User: The target is a bacterial pyridoxamine 5'-phosphate oxidase: MLLKDYFEQMNGTGVLATADANGIVNSAIYAKPHVTENGQLVFLMRERTSYSNIRNNPAASFMFIESGAGYKGLRLRLQKVGEEVNEQLLAEMTRSWISRDEDVALGPKHLVVFAVEQARNLVGDGEPGLTWNPE

The starting design is a 72-residue minibinder: GKALSPDADAFEKIVAPELLDYVKANGKPKNKEQFEKYLRAVLREILKQLESGGFGPTDDEVDDLYEYVQSQ

Predicted structure:
Amino acid sequence: MLLKDYFEQMNGTGVLATADANGIVNSAIYAKPHVTENGQLVFLMRERTSYSNIRNNPAASFMFIESGAGYKGLRLRLQKVGEEVNEQLLAEMTRSWISRDEDVALGPKHLVVFAVEQARNLVGDGEPGLTWNPE
Amino acid sequence: GKALSPDADAFEKIVAPELLDYVKANGKPKNKEQFEKYLRAVLREILKQLESGGFGPTDDEVDDLYEYVQSQ
């Protein structure tokens, strides 16, 4: 199963962990990322602690806990590779039912791009049967 | 009252209790139009507190939340 298809199909709770240059960790609830055709993840990040951290330390971890019983899900080890300016993707990822003016008032948002270095099951020693570099 | 679906997305789980608190303070919405005003008021406060810019309801999630609130 492609990682792109997994996030399109699965509901759950996502937690993004980041650290500053000194290794001080932050964790925050994040919406599911967009998965690019190259298997990279794009998170829509406001200018909060996680965004500040990844400017000075590209390492991140994304824990995704599937809805329902059993504590199923993923742990993804990530590396920031850049930021993207893409108005169409920004609009698509802004799941805003509120007005554009109200969304703008919440502050700037950034499309931050991460490479997936490793995927692990949420619980246990196994790896998920997922691929993120389709060729 | 009905429980929120066990398959509800993280966003619905965050918003539902805040909507119920808003209803306790302001009364049950008379129609969907009034519900949407309640939802916008709740969203303004919740979205300020979230780091992720990717949270927000779809139209289907708005309908689900309306049915949930009305069932309480």

How does it sit on the target?

Advisor: The binder's second helix lies against target Trp97, Ile98, Glu102 and Leu106. The following loop reaches target Ala28 to Ala31 and Leu44, while an N-terminal loop hydrogen-bonds to target Asn11, Ser67 and Gly68. All structures and outcomes here are computed predictions, untested by experiment.

User: Call the best design so far the parent. Binder loop residue Glu51 hydrogen-bonds to target Asn26, Tyr30 and Ser50, and binder Gly54 grazes target Leu44. Would changing glutamate 51 to aspartate and glycine 54 to asparagine make it bind less well?

Advisor: Yes, it is predicted to bind less well. Asp51 keeps the bond to target Ser50 but loses Asn26, and Asn54 rests against Leu44. Binder Asp7 and Ser52 also lose hydrogen bonds, so the pair may unsettle the wider interface, though neither substitution can be blamed alone.

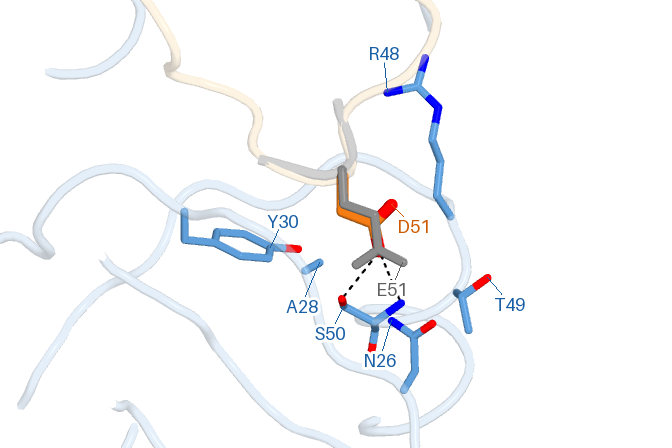
Glutamate 51 to aspartate near target Asn26, Tyr30 and Ser50, with the old side chain gray, the new one orange and target residues blue. Each close-up shows one of several predicted models, with close polar atoms joined by dashes; the text follows the consensus of the predictions, so the two can differ.

User: Binder Ala3, in the first loop, has no lasting target contact. With alanine 3 to proline and glycine 54 to asparagine, does the design hold on more tightly?

Advisor: Seemingly not; its predicted grip stays similar, and the parent stays. Pro3 makes no stable contact, and Asn54 again meets target Leu44. Binder Phe55 loses its packing against target Ile29, Tyr30 and Ala31, suggesting that this packing is dispensable or compensated.

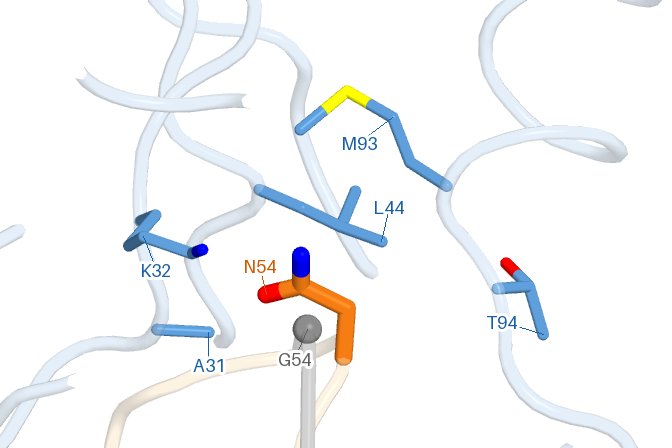
Glycine 54 to asparagine near target Ala31, Leu44 and Met93.

User: Binder Leu43, in helix 2, touches target Ile98, and binder loop residue Gly53 pairs backbones with target Leu44. Do leucine 43 to arginine and glycine 53 to aspartate improve affinity?

Advisor: No, predicted affinity drops sharply. No reliable bound arrangement emerges, so there are no contacts to read. A charge beside Ile98 may be unwelcome, or the loop may need glycine's small size and flexibility.

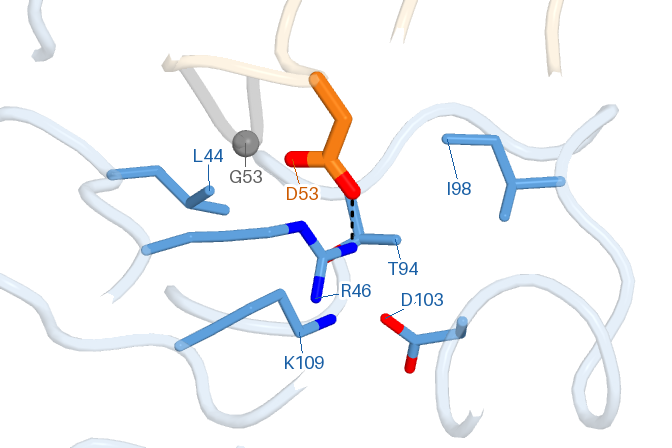
Glycine 53 to aspartate near target Leu44, Arg46 and Ile98.

User: In the same binder loop, Ser52 touches target Tyr30 and bonds to Ala31's backbone, while Thr58 brushes target Arg95. Predict how serine 52 to arginine and threonine 58 to glutamine shift affinity.

Advisor: Downward; a large drop is expected. Arg52 touches Tyr30 and Ala31 without that bond, and Gln58 has no lasting contact. The binder's first loop trades its hydrogen bonds for other contacts. Arg52 also sits near target Arg95, so both bulk and charge repulsion may contribute.

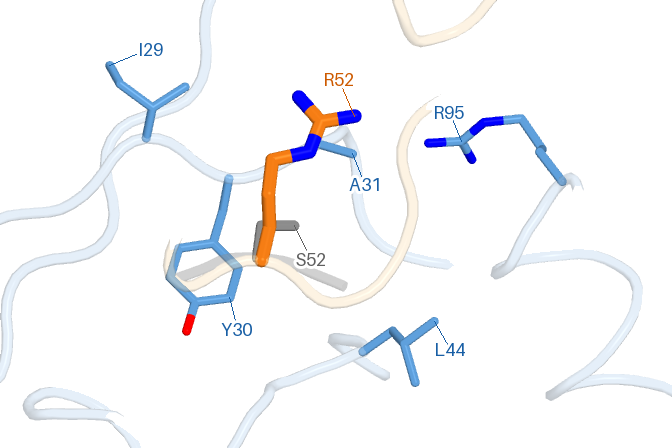
Serine 52 to arginine near target Tyr30, Ala31 and Arg95.

User: Binder Leu47, in helix 2, lies against target Ile98 and Leu106; binder Glu61, in helix 3, forms a salt bridge with target Arg95. Would leucine 47 to alanine and glutamate 61 to tyrosine change binding?

Advisor: Yes, it is modelled as weaker. Ala47 only skims target Arg48 and Leu106, and Tyr61 finds no steady partner. Lost hydrophobic packing, the lost salt bridge or both could be responsible.

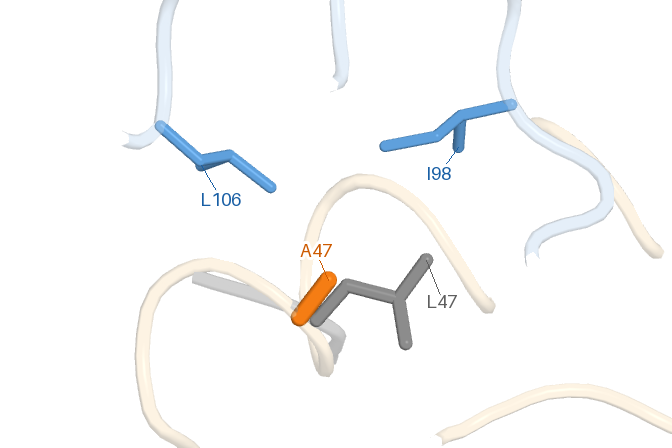
Leucine 47 to alanine near target Ile98 and Leu106.

User: I need a binder at least as good as the parent. Binder Glu36, in helix 2, leans on target Trp97. Does glutamate 36 to tryptophan, with serine 52 to isoleucine beside target Tyr30, clear that bar?

Advisor: No, it is predicted to fall far short, with no trustworthy placement on the target. Both side chains grow, so crowding is plausible, particularly where the small serine sits against the target backbone.

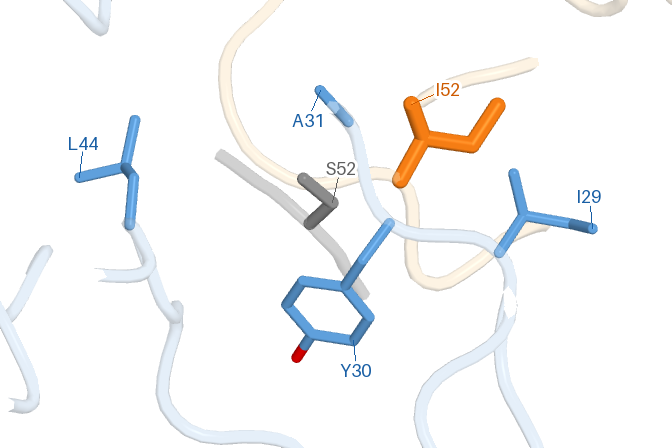
Serine 52 to isoleucine near target Ile29, Tyr30 and Ala31.

User: Take the binder glutamates touching target Trp97 and Tyr30 again. Would a design with glutamate 36 to glutamine and glutamate 51 to tryptophan bind less well than the parent?

Advisor: Yes, far less well by prediction. Its position on the target is uncertain, but a bulky indole probably suits the polar surroundings of Glu51 poorly. Gln36 may contribute too.

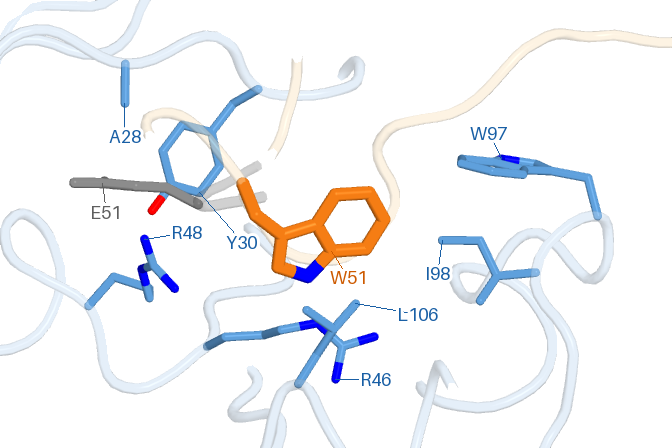
Glutamate 51 to tryptophan near target Ala28, Tyr30 and Arg48.

User: On binder helix 2, Arg40 lies against target Trp97 and Arg44 pairs with target Glu102. Do arginine 40 to leucine and arginine 44 to lysine tighten the hold?

Advisor: Seemingly not; the computed grip is similar, so the parent stands. Leu40 touches Trp97 and Ile98, and Lys44 keeps the salt bridge. Each appears to preserve what matters locally: a greasy surface for the indole and a positive charge for the glutamate.

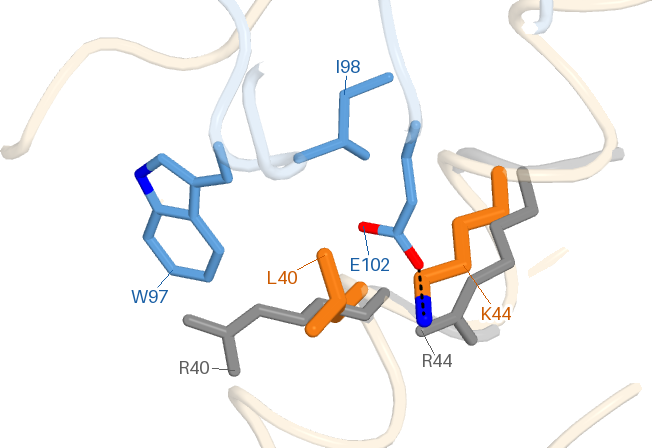
Arginine 40 to leucine and arginine 44 to lysine near target Trp97, Ile98 and Glu102.

User: Binder Glu51 and Ser52 both contact target Tyr30. Can you tell me whether glutamate 51 to methionine and serine 52 to tyrosine improve affinity?

Advisor: No improvement: predicted affinity falls steeply, and no dependable complex emerges. Removing the carboxylate while enlarging its neighbour may cost the loop both hydrogen bonds and fit.

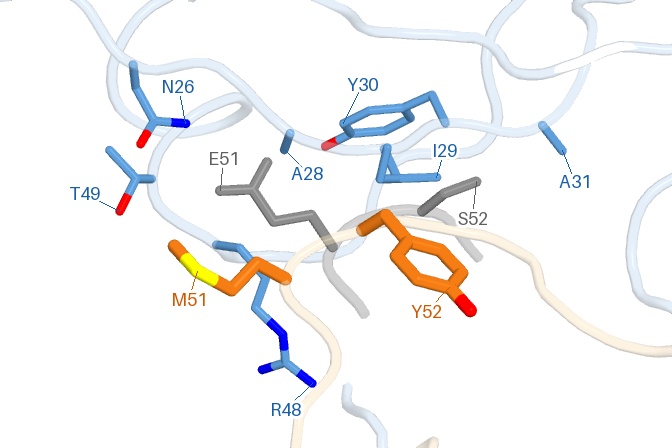
Glutamate 51 to methionine and serine 52 to tyrosine near target Asn26, Tyr30 and Ala31.

User: Binder Gln49, in helix 2, has no stable contact, while binder loop residue Phe55 covers target Ile29 to Ala31. Which way do glutamine 49 to glutamate and phenylalanine 55 to glutamine shift affinity?

Advisor: Neither way; it is expected to stay about level, and the parent is kept. Glu49 grazes target Arg48, while Gln55 moves to target Leu44 and Met93, bonding to the latter's backbone. Binder Glu51 loses target Tyr30, but binder Gly53 gains a bond to target Arg46, so gains may offset losses.

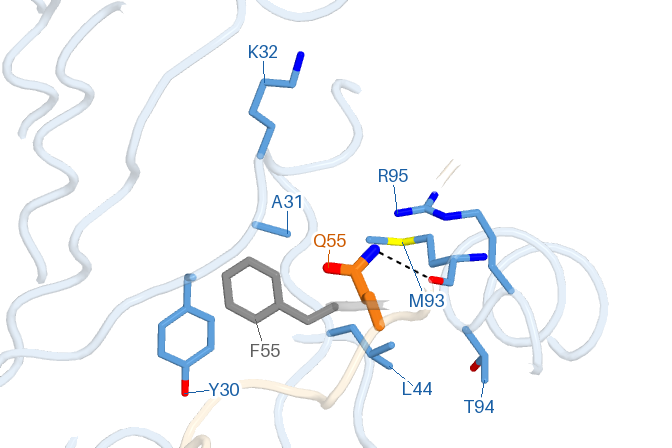
Phenylalanine 55 to glutamine near target Tyr30, Leu44 and Met93.

User: Would alanine 3 to proline, at the binder's free N-terminal end, and glutamate 51 to aspartate, where it bonds to target Asn26, Tyr30 and Ser50, leave it binding any differently?

Advisor: Yes, it is predicted to bind more strongly, and this becomes the parent. Pro3 still has no steady contact. Asp51 nestles against target Ala28 and Tyr30 and forms a salt bridge with target Arg48, which the shorter acid may be better placed to make. Yet neither substitution brings a gain when paired with Asn54, so context seems to matter.

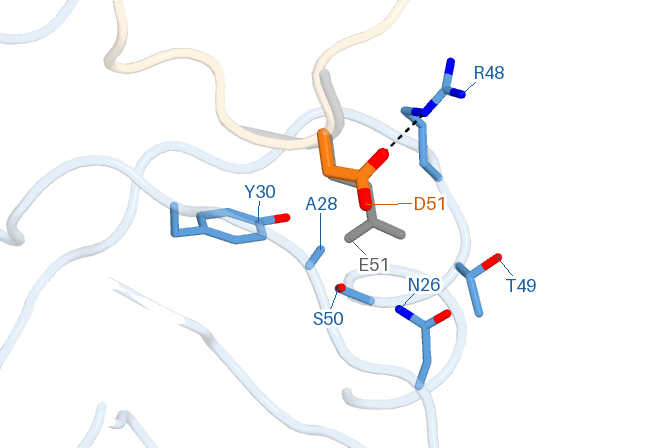
Glutamate 51 to aspartate near target Ala28, Tyr30 and Arg48.

User: The backbone of binder loop residue Asp7 bonds to target Asn11, and binder Leu39, in helix 2, touches target Trp97. Does a design with aspartate 7 to glutamate and leucine 39 to valine at least match the new parent?

Advisor: No, its predicted binding falls short. Glu7 keeps the backbone bond, but Val39 loses Trp97. Valine's shorter reach is the likelier cause, though it isn't isolated.

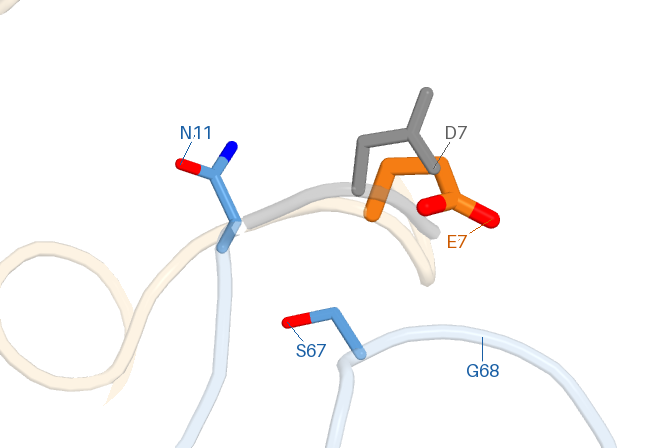
Aspartate 7 to glutamate near target Asn11, Ser67 and Gly68.

User: Binder Leu43 now only brushes target Trp97 and Ile98, while binder Asp51 pairs with target Arg48. Would leucine 43 to methionine and aspartate 51 to tyrosine make it bind less well?

Advisor: Yes, modelled binding is much weaker, with no convincing bound structure. This fits the idea that binder position 51 needs an acid rather than a large uncharged group, although Met43 could share the blame.

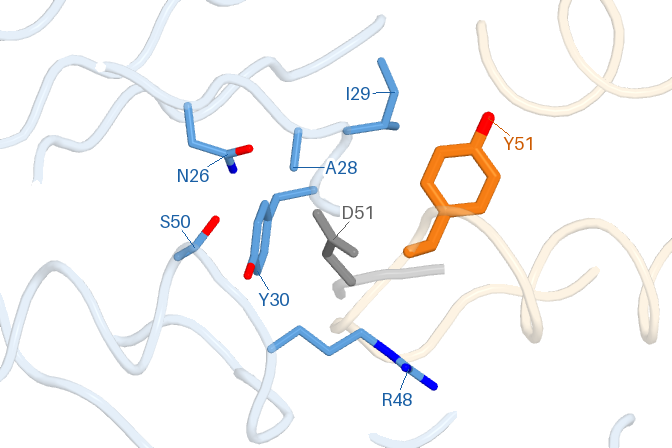
Aspartate 51 to tyrosine near target Ala28, Tyr30 and Arg48.

User: Binder Asp7 has its backbone bond to target Asn11, and binder Glu18, in helix 1, has no regular target partner. Do aspartate 7 to asparagine and glutamate 18 to arginine give a tighter hold?

Advisor: Seemingly yes; the predicted grip tightens, and both substitutions join the parent. Asn7 keeps the bond and also packs against Asn11, while Arg18 makes no lasting contact. The neutral amide may settle more closely, or the binder's reduced negative charge may help.

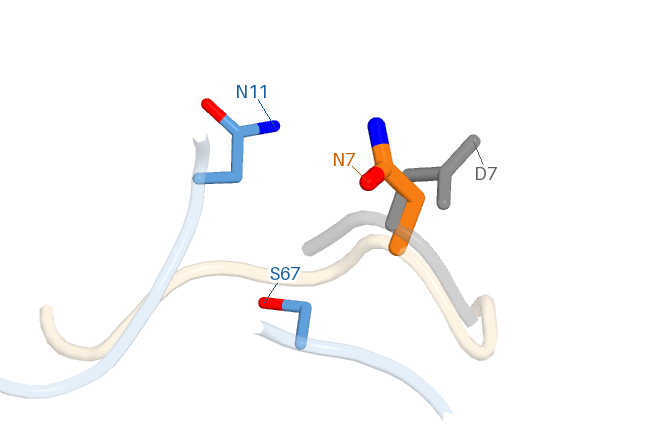
Aspartate 7 to asparagine near target Asn11 and Ser67.

User: Binder Arg40 now both touches target Trp97 and bonds to its backbone; binder Phe55 still covers target Ile29 to Ala31. Predict the direction for arginine 40 to glutamate and phenylalanine 55 to aspartate.

Advisor: Downward; computed affinity drops greatly. Glu40 touches Trp97 without the bond, and Asp55 merely skims target Arg46 and Thr94. Earlier designs tolerate losing either original side chain, so the added negative charges, without compensating contacts, may be the problem.

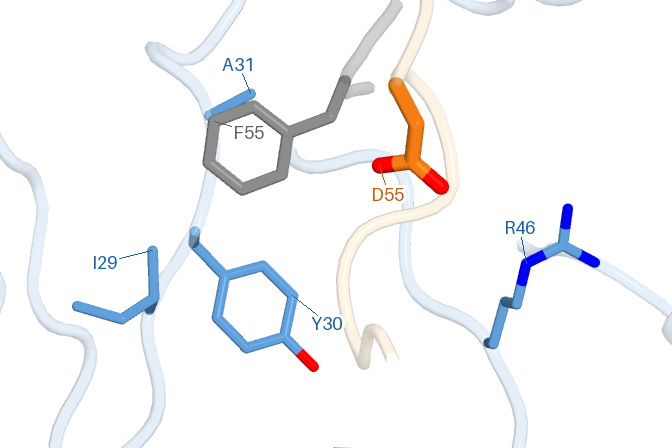
Phenylalanine 55 to aspartate near target Ile29, Tyr30, Ala31 and Arg46.

User: Binder loop residue Pro57 rests on target Trp97, as binder Arg40 does. Would arginine 40 to tyrosine and proline 57 to leucine alter binding?

Advisor: Yes, it is predicted to be far weaker. Tyr40 turns to target Ile98 and Glu102, bonding to the latter, and Leu57 scarcely reaches Trp97. Backbone bonds to target Asn11 and Gly12 also disappear. Uncovering Trp97 at both positions plausibly loosens the whole interface.

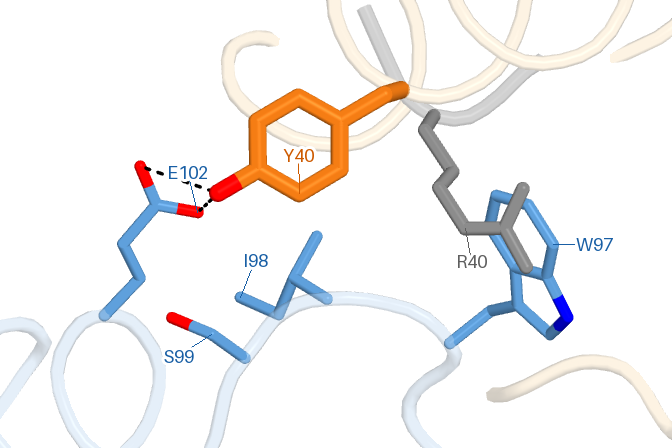
Arginine 40 to tyrosine near target Trp97, Ile98 and Glu102.

User: Which design is best overall?

Advisor: The one combining alanine 3 to proline, aspartate 7 to asparagine, glutamate 18 to arginine and glutamate 51 to aspartate. It is predicted to bind far better than the start, with a confidently modelled interface: GKPLSPNADAFEKIVAPRLLDYVKANGKPKNKEQFEKYLRAVLREILKQLDSGGFGPTDDEVDDLYEYVQSQ

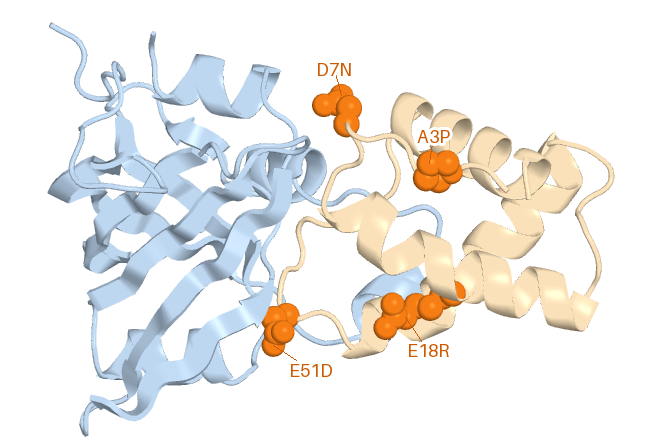
The final complex, with the target pale blue, the binder pale orange and side chains that differ from the start as orange spheres.

User: What does this target want from a binder?

Advisor: The predictions favor a compact binder loop against target Ala28 to Ala31, Leu44 and Arg48: an acid at 51, aspartate in the best design, followed by small Ser52 and Gly53. They favor surrounding target Trp97 with binder Glu36, Leu39, Pro57, Val62 and arginine or leucine at 40. Nearby, binder Leu47 supplies hydrophobic bulk for target Ile98, and arginine or lysine at binder position 44 suits target Glu102. The binder's first loop attaches mainly through its backbone, with neutral Asn7 against target Asn11.

Because the substitutions come in pairs, individual effects remain inferences. Still, the predictions argue against bulky replacements at binder positions 51 and 52, shorter side chains at 39 and 47, and the pairings of charges at 43 and 53, acids at 40 and 55, or Tyr40 with Leu57.